# Substitutions in a nanobody designed against a Pseudomonas DUF1127 domain-containing protein

Target sequence: MNRTTAHQLLLLLRRIRYSDPDRAFAQFMRFTGYVDALQDTGAYEAETLRRLDQLGLNAFAQRRGRNLVGE

Starting nanobody, numbered sequentially along the chain: QVQLQESGGGLVQAGGSLRLSCTASGRVGSLLSIGWFRQAPGKEREFVATVNTLDGSTDYADSVKGRFTISRDNAKNTVYLQMNSLKPEDTAVYYCAASRGEDMRSPSDAFYWGQGTQVTVSS

Here is the predicted structure of the unmutated complex.
Amino acid sequence: MNRTTAHQLLLLLRRIRYSDPDRAFAQFMRFTGYVDALQDTGAYEAETLRRLDQLGLNAFAQRRGRNLVGE
Amino acid sequence: QVQLQESGGGLVQAGGSLRLSCTASGRVGSLLSIGWFRQAPGKEREFVATVNTLDGSTDYADSVKGRFTISRDNAKNTVYLQMNSLKPEDTAVYYCAASRGEDMRSPSDAFYWGQGTQVTVSS
Repeated sequence: MNRTTAHQLLLLLRRIRYSDPDRAFAQFMRFTGYVDALQDTGAYEAETLRRLDQLGLNAFAQRRGRNLVGE
Repeated sequence: QVQLQESGGGLVQAGGSLRLSCTASGRVGSLLSIGWFRQAPGKEREFVATVNTLDGSTDYADSVKGRFTISRDNAKNTVYLQMNSLKPEDTAVYYCAASRGEDMRSPSDAFYWGQGTQVTVSS
């Protein structure tokens, strides 16, 4: 994975975690769409893509937990 | 790409029970809802039950509440539908479905579909 791709993934994950609460789902969908594009390159193994999906899901779950508790 | 595979359908007498399984593979971490729809002959596909993958919350159609239970095995990417007190009106093809949205109550909400499994309830 090149440095530019890794950097974009980190930025997108941070946007899920730290953007406005009402935008968190949209940021998760952006992350998932970026992983779709990585899949379409054919350059990544299925396990790598699965791990990326789990990172996005964890970030969204964590963001949603803060919204429920820390109003 | 997500693939959904159903199993567990069959023929059962009224009052009986069946358990359907749906195994998801591929990009499963992108999914926020997994559940079941059904289609009886000559009818439109209708919502049965769904589970949210984030918090495990469930939702049911009124016609199955108290008789059907949806559950998820987190380790196996498998969703189950336990169907008890079955009625002839439950006869349908049952489809596993999944969505990238947190809610899935309409067929148009589903991103992915299984092939379907036949459930037939005889009197």

All structures and binding effects described here were predicted by computation, not measured in the laboratory.

## Gly29 to Val and Asn52 to Arg

This variant looked level in predicted binding with the starting design, which remained the reference. In CDR1, Gly29 had only grazed the target, whereas valine rested against target Asp53, Gln54 and Leu57. In CDR2, Asn52 had brushed target Arg64, and the arginine found no lasting partner. Elsewhere, binder Phe111 gained contact with target Met29, while binder Glu102 lost target Phe60. Gains and losses may have cancelled.

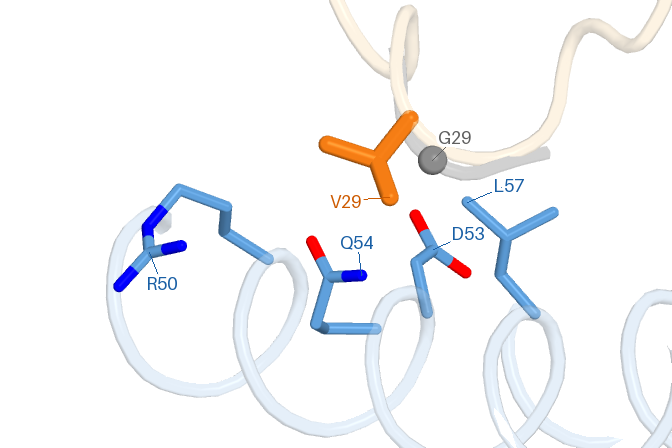
Gly29 to Val beside target Arg50, Asp53, Gln54 and Leu57, with the old side chain in gray, the new one in orange and target residues in blue. Only one of the repeated predictions is pictured each time, with dashes for its possible hydrogen bonds; the text goes by what most predictions agree on, which may be fewer bonds.

## Leu32 to Phe and Leu54 to Tyr

Modelled binding fell far below that of the reference, and no reliable complex was obtained. Leu32 in CDR1 had nestled among target Phe25, Phe28 and Phe60, while Leu54 in CDR2 had lain against target Leu57, Phe60, Ala61 and Arg64. Aromatic rings may have been too bulky for this largely hydrophobic surface, although neither substitution was tested alone.

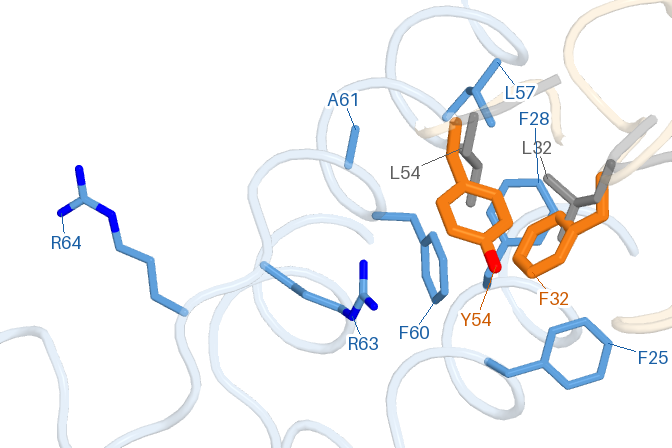
Leu32 to Phe and Leu54 to Tyr, with target Phe25, Phe28, Leu57, Phe60 and Arg64.

## Arg100 to Gln and Gly101 to Phe

Predicted binding deteriorated sharply with this CDR3 pair, and the binder could not be placed with confidence. Arg100 had lain along target Met29 and Thr32 and formed a salt bridge with target Asp36, which neutral glutamine cannot do. Gly101 had lightly touched target Phe25. The lost charge, the added ring or both could have been responsible.

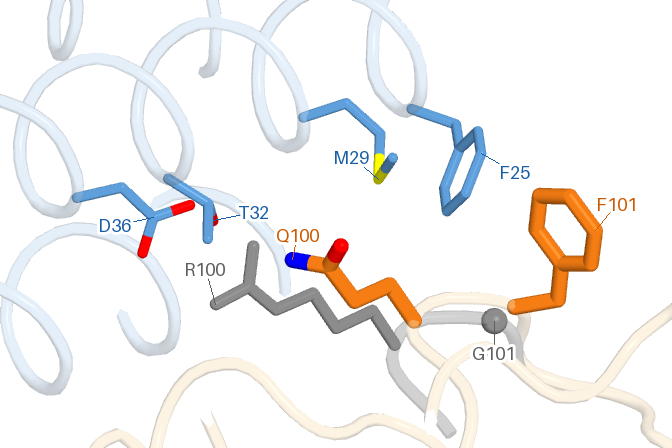
Arg100 to Gln and Gly101 to Phe, with target Phe25, Met29, Thr32 and Asp36.

## Ile34 to Met

With this substitution, binding was expected to increase, and the variant became the reference. Neither side chain at this CDR1 position made steady contact with the target, so the contacts did not explain the gain. Flexible, unbranched methionine may have altered the packing that supports the binding loops.

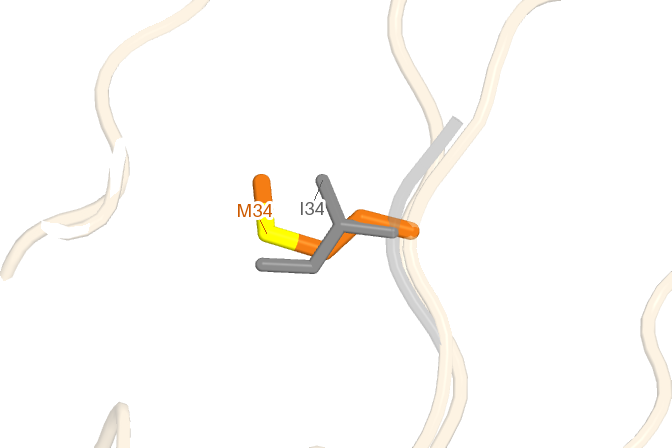
Ile34 to Met, with no target residue near enough to be drawn.

## Gly101 to Pro

This variant's predicted binding underperformed the reference by a wide margin. Proline pressed against target Phe25, which glycine had only skimmed, so closer contact did not bring a better outcome. Glycine allows backbone conformations that other residues disfavor, and CDR3 may have needed that freedom. The earlier result with phenylalanine here was consistent with this reading.

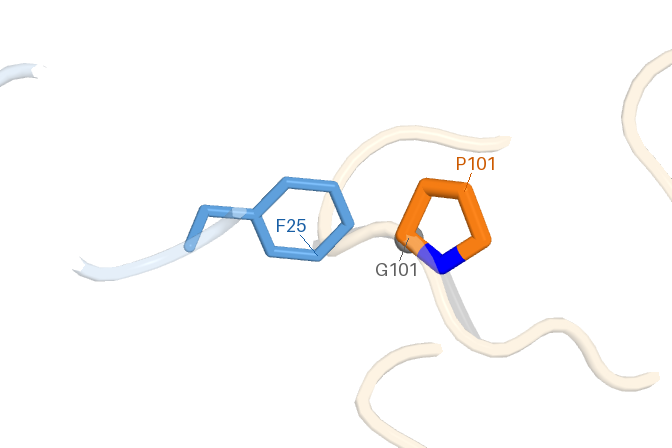
Gly101 to Pro beside target Phe25.

## Leu32 to Phe and Leu54 to Arg

The pair looked like a large step backward in the predictions, with no dependable binding arrangement. It replaced the leucine among target Phe25, Phe28 and Phe60, and put a positive charge where Leu54 had met the nonpolar target Leu57, Phe60 and Ala61. Phenylalanine at binder position 32 was common to both leucine-replacing variants, which made it a suspect without clearing its partners.

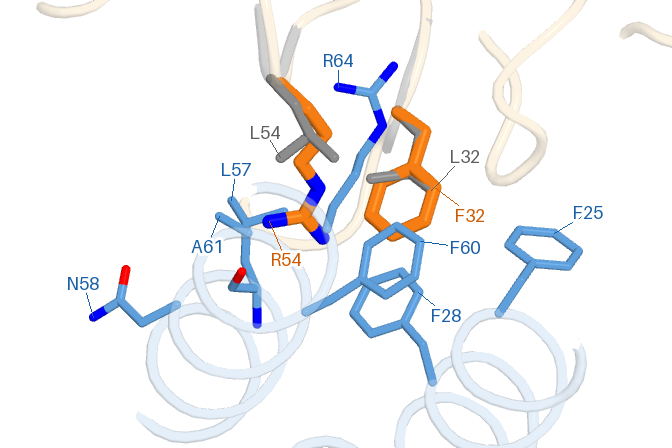
Leu32 to Phe and Leu54 to Arg laid onto the earlier design's pose, with target Phe25, Phe28, Leu57, Phe60 and Arg64.

## Leu54 to Ile

In modelled binding, this variant matched the reference, which was retained. Isoleucine kept the leucine's contacts with target Leu57, Phe60 and Ala61 and also reached target Arg64. The site apparently accepted an aliphatic side chain of the same size with different branching.

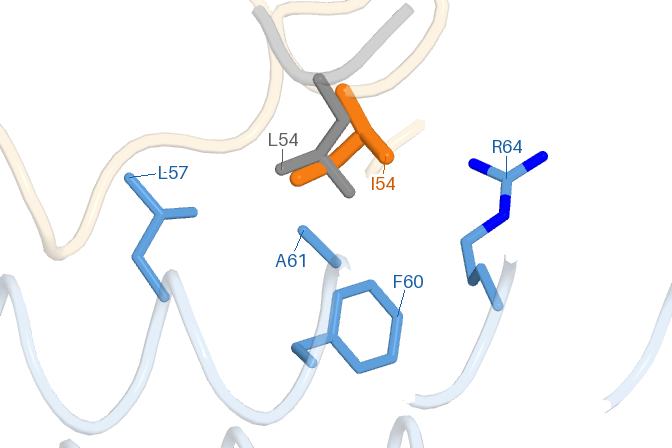
Leu54 to Ile, with target Leu57, Phe60, Ala61 and Arg64.

## Arg27 to Ile and Asp55 to Lys

Predicted binding declined steeply, and the position of the binder became uncertain. Arg27 in CDR1 had formed salt bridges with target Asp36 and Asp53, hydrogen-bonded to target Gln39 and leaned on target Val35. Isoleucine could supply none of the polar interactions. In CDR2, lysine reversed the charge of Asp55, which had paired with target Arg64. The two effects could not be separated.

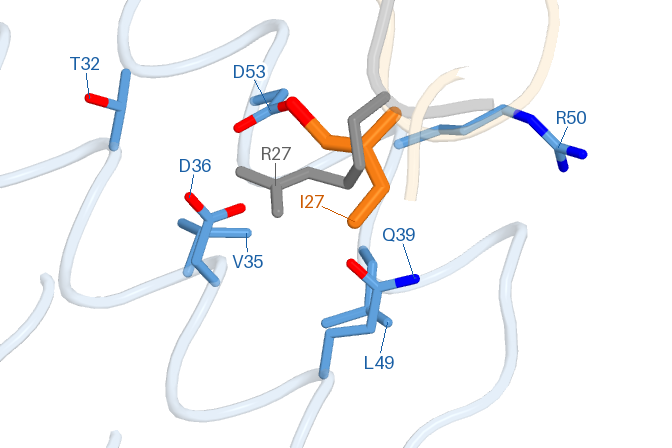
Arg27 to Ile, with target Val35, Asp36, Gln39 and Asp53.

## Arg27 to His and Asp55 to Thr

With these substitutions, binding was expected to decrease greatly, and no trustworthy complex emerged. Histidine is shorter than arginine and mostly uncharged at neutral pH, so it was probably a poor partner for target Asp36 and Asp53. Threonine also removed the charge that had paired with target Arg64, again leaving the cause ambiguous.

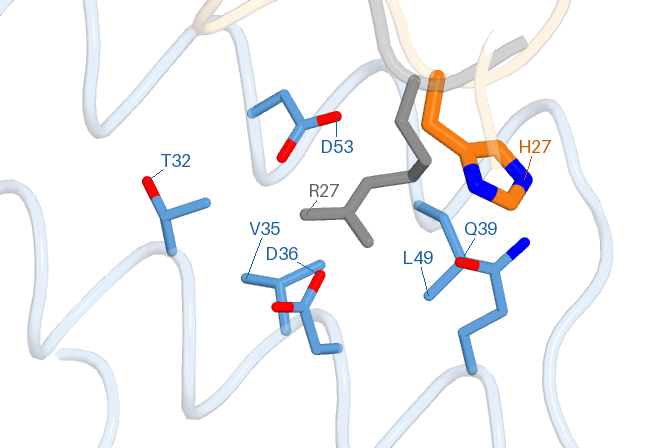
Arg27 to His laid onto the earlier design's pose, with target Val35, Asp36, Gln39 and Asp53.

## Gly29 to Arg and Ser30 to Arg

This variant's computed binding fell well short of the reference. Both original CDR1 residues had made only glancing contact near target Phe28 and Asp53. The variant bound in a different pose, with Arg30 against target Met29 and Arg29 engaging target Val35, Asp36, Gln39 and Asp53. Those had been the partners of binder Arg27, suggesting that an extra arginine competed for the acidic site and shifted the binder.

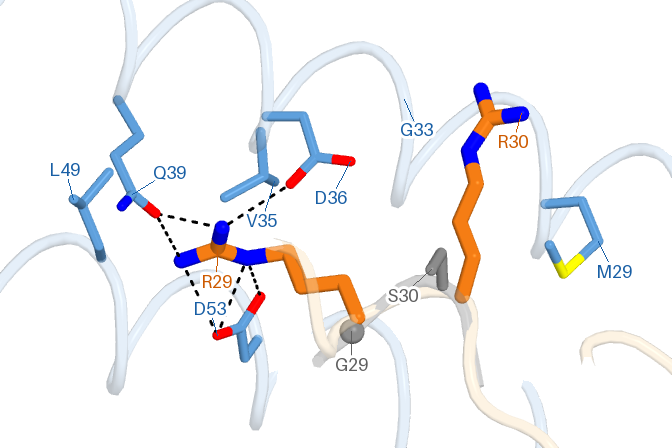
Gly29 to Arg and Ser30 to Arg, with the old binder laid onto the new pose near target Met29, Val35, Asp36, Gln39 and Asp53.

## Gly29 to Asn and Leu32 to Tyr

This variant looked much poorer in predicted binding and had no well-defined pose. Asparagine added a polar group where glycine had skirted target Phe28, Asp53 and Leu57. Tyrosine brought a ring and a hydroxyl to the leucine's place among target Phe25, Phe28 and Phe60. Crowding there would fit the earlier phenylalanine variants, although a contribution from asparagine could not be excluded.

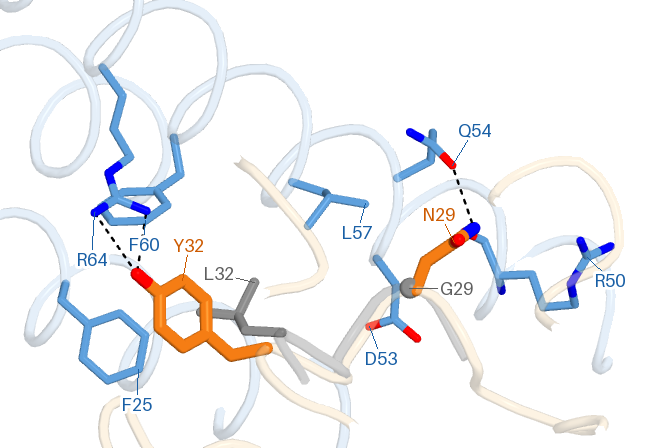
Leu32 to Tyr and Gly29 to Asn, with target Phe25, Asp53, Gln54, Leu57 and Phe60.

## Gly29 to Asp and Arg100 to Glu

Against the reference, this pair greatly underperformed in modelled binding and gave no credible complex. Aspartate was introduced where glycine had approached target Asp53, and glutamate replaced the arginine that had paired with target Asp36. Both substitutions thus put negative charge near an acidic target residue, making repulsion a plausible explanation.

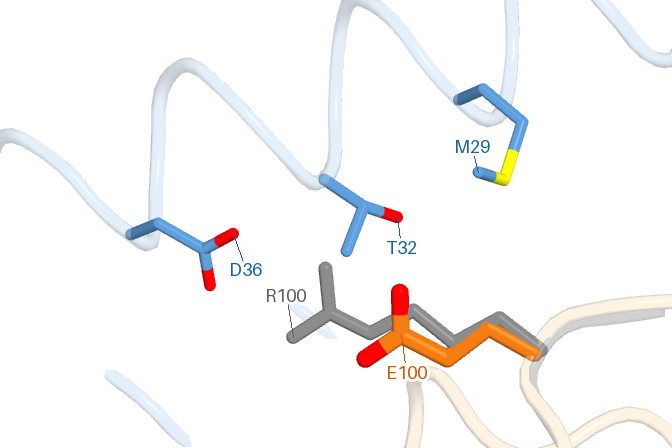
Arg100 to Glu laid onto the earlier design's pose, with target Met29, Thr32 and Asp36.

## Gly29 to His

Predicted binding held steady, and the reference was unchanged. Where glycine had hardly met the target, histidine lay against target Arg50, Asp53 and Gln54 and hydrogen-bonded to Gln54. The position evidently had room for a ring. The new interactions may only have repaid the cost of removing water from polar groups.

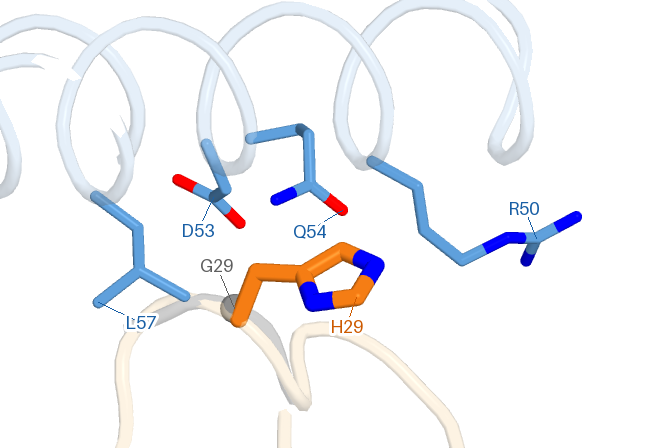
Gly29 to His, with target Arg50, Asp53, Gln54 and Leu57.

## Asp55 to Arg and Arg100 to Tyr

With this pair, binding was expected to drop substantially, and the complex could not be modelled reliably. Arginine at binder position 55 replaced the partner of target Arg64 with a like charge. Tyrosine might have covered target Met29 and Thr32 as Arg100 had, but could not form a salt bridge with target Asp36. Every Arg100 replacement had fared poorly, though always alongside another substitution.

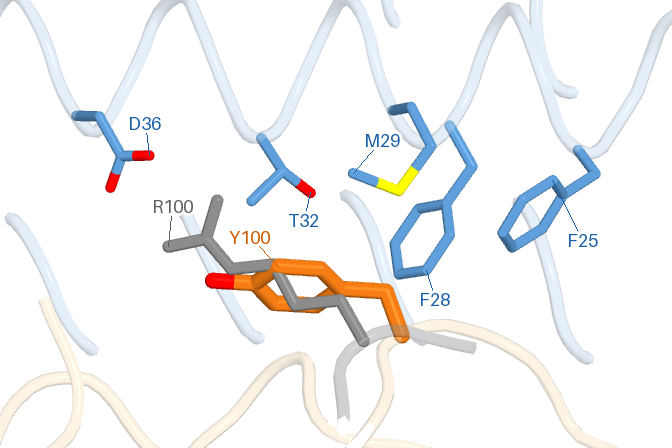
Arg100 to Tyr, with target Phe25, Phe28, Met29, Thr32 and Asp36.

## Ser30 to Arg and Asp55 to Thr

This variant's predicted binding lay far below the reference. Ser30 had brushed target Phe28, Thr32 and Asp53, whereas the arginine formed a salt bridge with target Asp36. Thr55 kept only faint contact with target Arg64 in place of the aspartate's salt bridge, and binder Arg100 lost contact with target Thr32. Because Asp36 already paired with binder Arg27 and Arg100 in the reference, another arginine may have crowded the site.

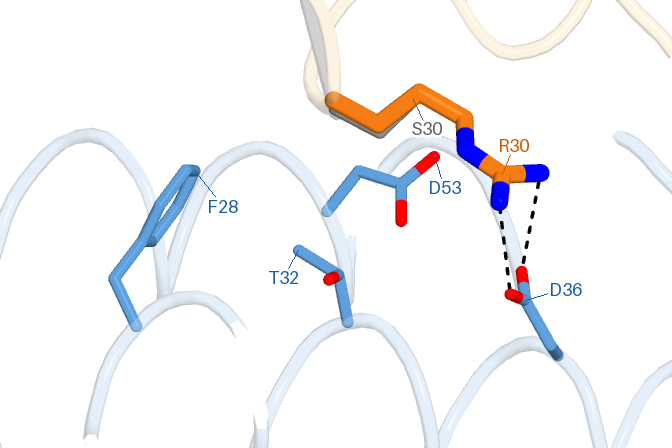
Ser30 to Arg, with target Phe28, Thr32, Asp36 and Asp53.

## Arg27 to Thr

This substitution looked like a major setback for predicted binding, leaving no convincing pose. Threonine has neither the reach nor the charge to span target Asp36, Gln39 and Asp53 as arginine had. Made alone, the change showed that replacing Arg27 could suffice to unsettle the modelled complex, in agreement with the isoleucine and histidine variants.

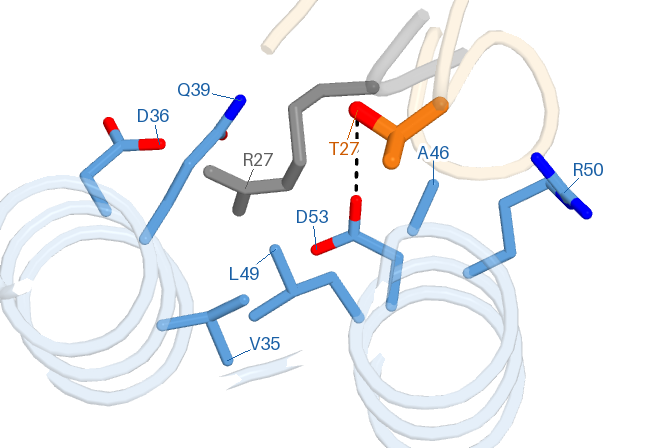
Arg27 to Thr, with target Val35, Asp36, Gln39 and Asp53.

## Gly29 to Pro and Leu31 to Ile

This CDR1 pair outperformed the reference in modelled binding and replaced it. Proline turned glycine's marginal contact into close packing with target Arg50, Asp53, Gln54 and Leu57, while binder position 31 had no steady partner before or after. Binder Asp55 gained packing against target Arg64, and binder Arg27 lost its packing against target Gln39.

Valine and histidine had also added contact at position 29 without a net gain, so contact alone was an unlikely explanation. Proline may have stiffened the loop in a suitable shape, or isoleucine may have helped from within the binder.

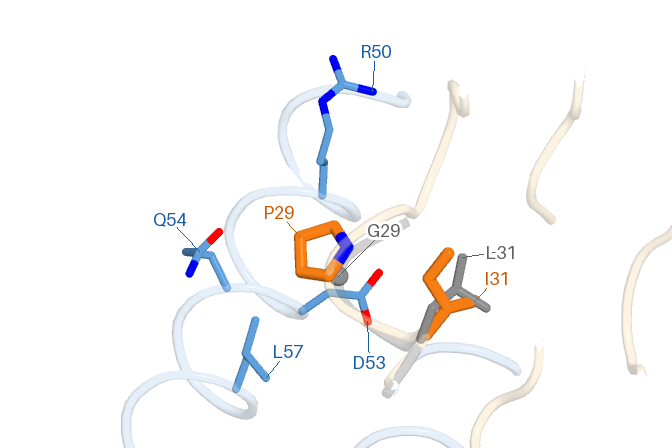
Gly29 to Pro and Leu31 to Ile, with target Arg50, Asp53, Gln54 and Leu57.

## Asp55 to Gly and Phe111 to Thr

Predicted binding improved, and this variant became the reference. Glycine gave up both the packing and the salt bridge that Asp55 had made with target Arg64, while position 111 in CDR3 lacked steady target contact with either side chain. Binder Leu54 gained contact with target Ala61. Binder Glu102 traded its packing against target Phe60 and Arg64 for target Phe25, but kept its salt bridge with Arg64.

The Asp55 salt bridge was therefore dispensable in this context, which cautioned against blaming its loss for earlier declines. The loops may have settled more favorably, but neither substitution could be credited individually.

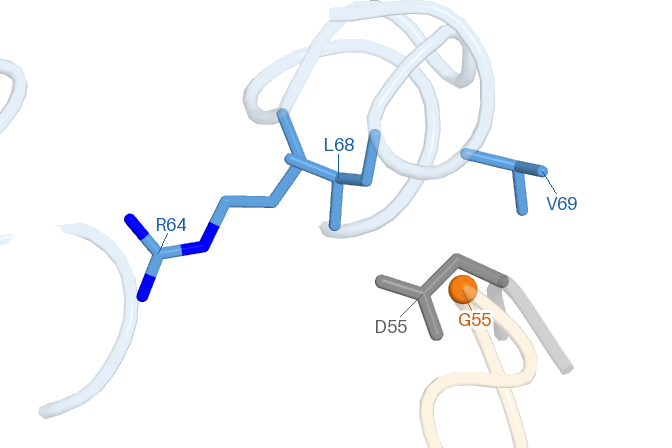
Asp55 to Gly, with target Arg64, Leu68 and Val69.

## Pro29 to Glu and Glu102 to Leu

With these substitutions, binding was expected to decrease markedly, and the reference was kept. Glu29 retained proline's contacts with target Asp53, Gln54 and Leu57 and formed a salt bridge with target Arg50, but sat close to the like charge of Asp53. Leu102 in CDR3 touched target Phe25 and Phe60 but gave up the salt bridge with target Arg64.

Packing was also lost between binder Arg27 and target Asp53, binder Leu32 and target Phe60, and binder Leu54 and target Ala61. Repulsion, a more flexible CDR1 and the missing bridge to Arg64 could each have contributed.

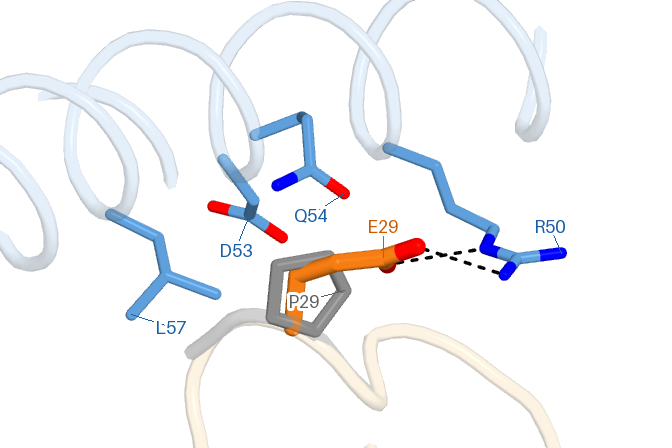
Pro29 to Glu, with target Arg50, Asp53, Gln54 and Leu57.

## Final design and the preferences of the target

The best design overall carried Gly29 to Pro, Leu31 to Ile, Ile34 to Met, Asp55 to Gly and Phe111 to Thr. Its predicted binding was far better than that of the starting design, and its interface was modelled with confidence.

Final sequence: QVQLQESGGGLVQAGGSLRLSCTASGRVPSILSMGWFRQAPGKEREFVATVNTLGGSTDYADSVKGRFTISRDNAKNTVYLQMNSLKPEDTAVYYCAASRGEDMRSPSDATYWGQGTQVTVSS

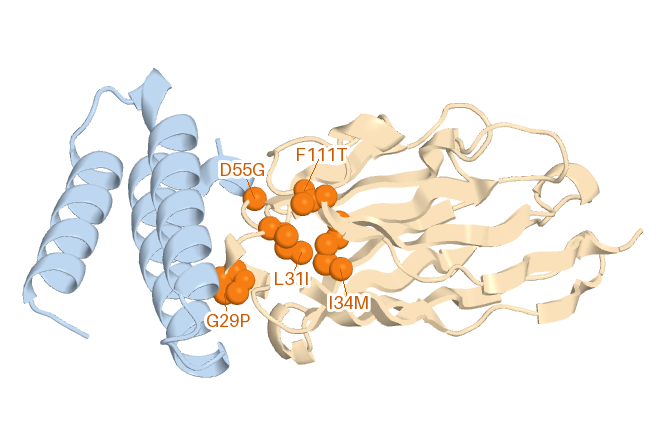
The whole final complex, with the target in pale blue, the binder in pale orange and side chains that differ from the start as orange spheres.

On this helical surface, the predictions favored long, positively charged side chains facing the target's aspartates. Binder Arg27, the best-supported requirement, bridged target Asp36 and Asp53 and hydrogen-bonded to target Gln39, which the framework residue Gln1 also touched. Binder Arg100 paired with Asp36 while lying along target Met29 and Thr32. Binder Glu102 supplied the negative charge for target Arg64.

The hydrophobic part of the site favored medium-sized aliphatic residues: leucine at binder position 32 among target Phe25, Phe28 and Phe60, and leucine or isoleucine at position 54 against target Phe60 and Ala61. Proline at position 29 fitted against target Arg50, Asp53, Gln54 and Leu57, and glycine was preferred at position 101. The other retained substitutions made no steady target contact, suggesting that support for the loops also mattered.

The predictions disfavored replacing Arg27 with a short, uncharged residue or Gly101 with proline. On the weaker evidence of paired substitutions, they also disfavored aromatic residues at position 32, tyrosine or arginine at 54, extra arginines at 29 or 30, acidic residues at 29, and loss of the charges at 100 and 102.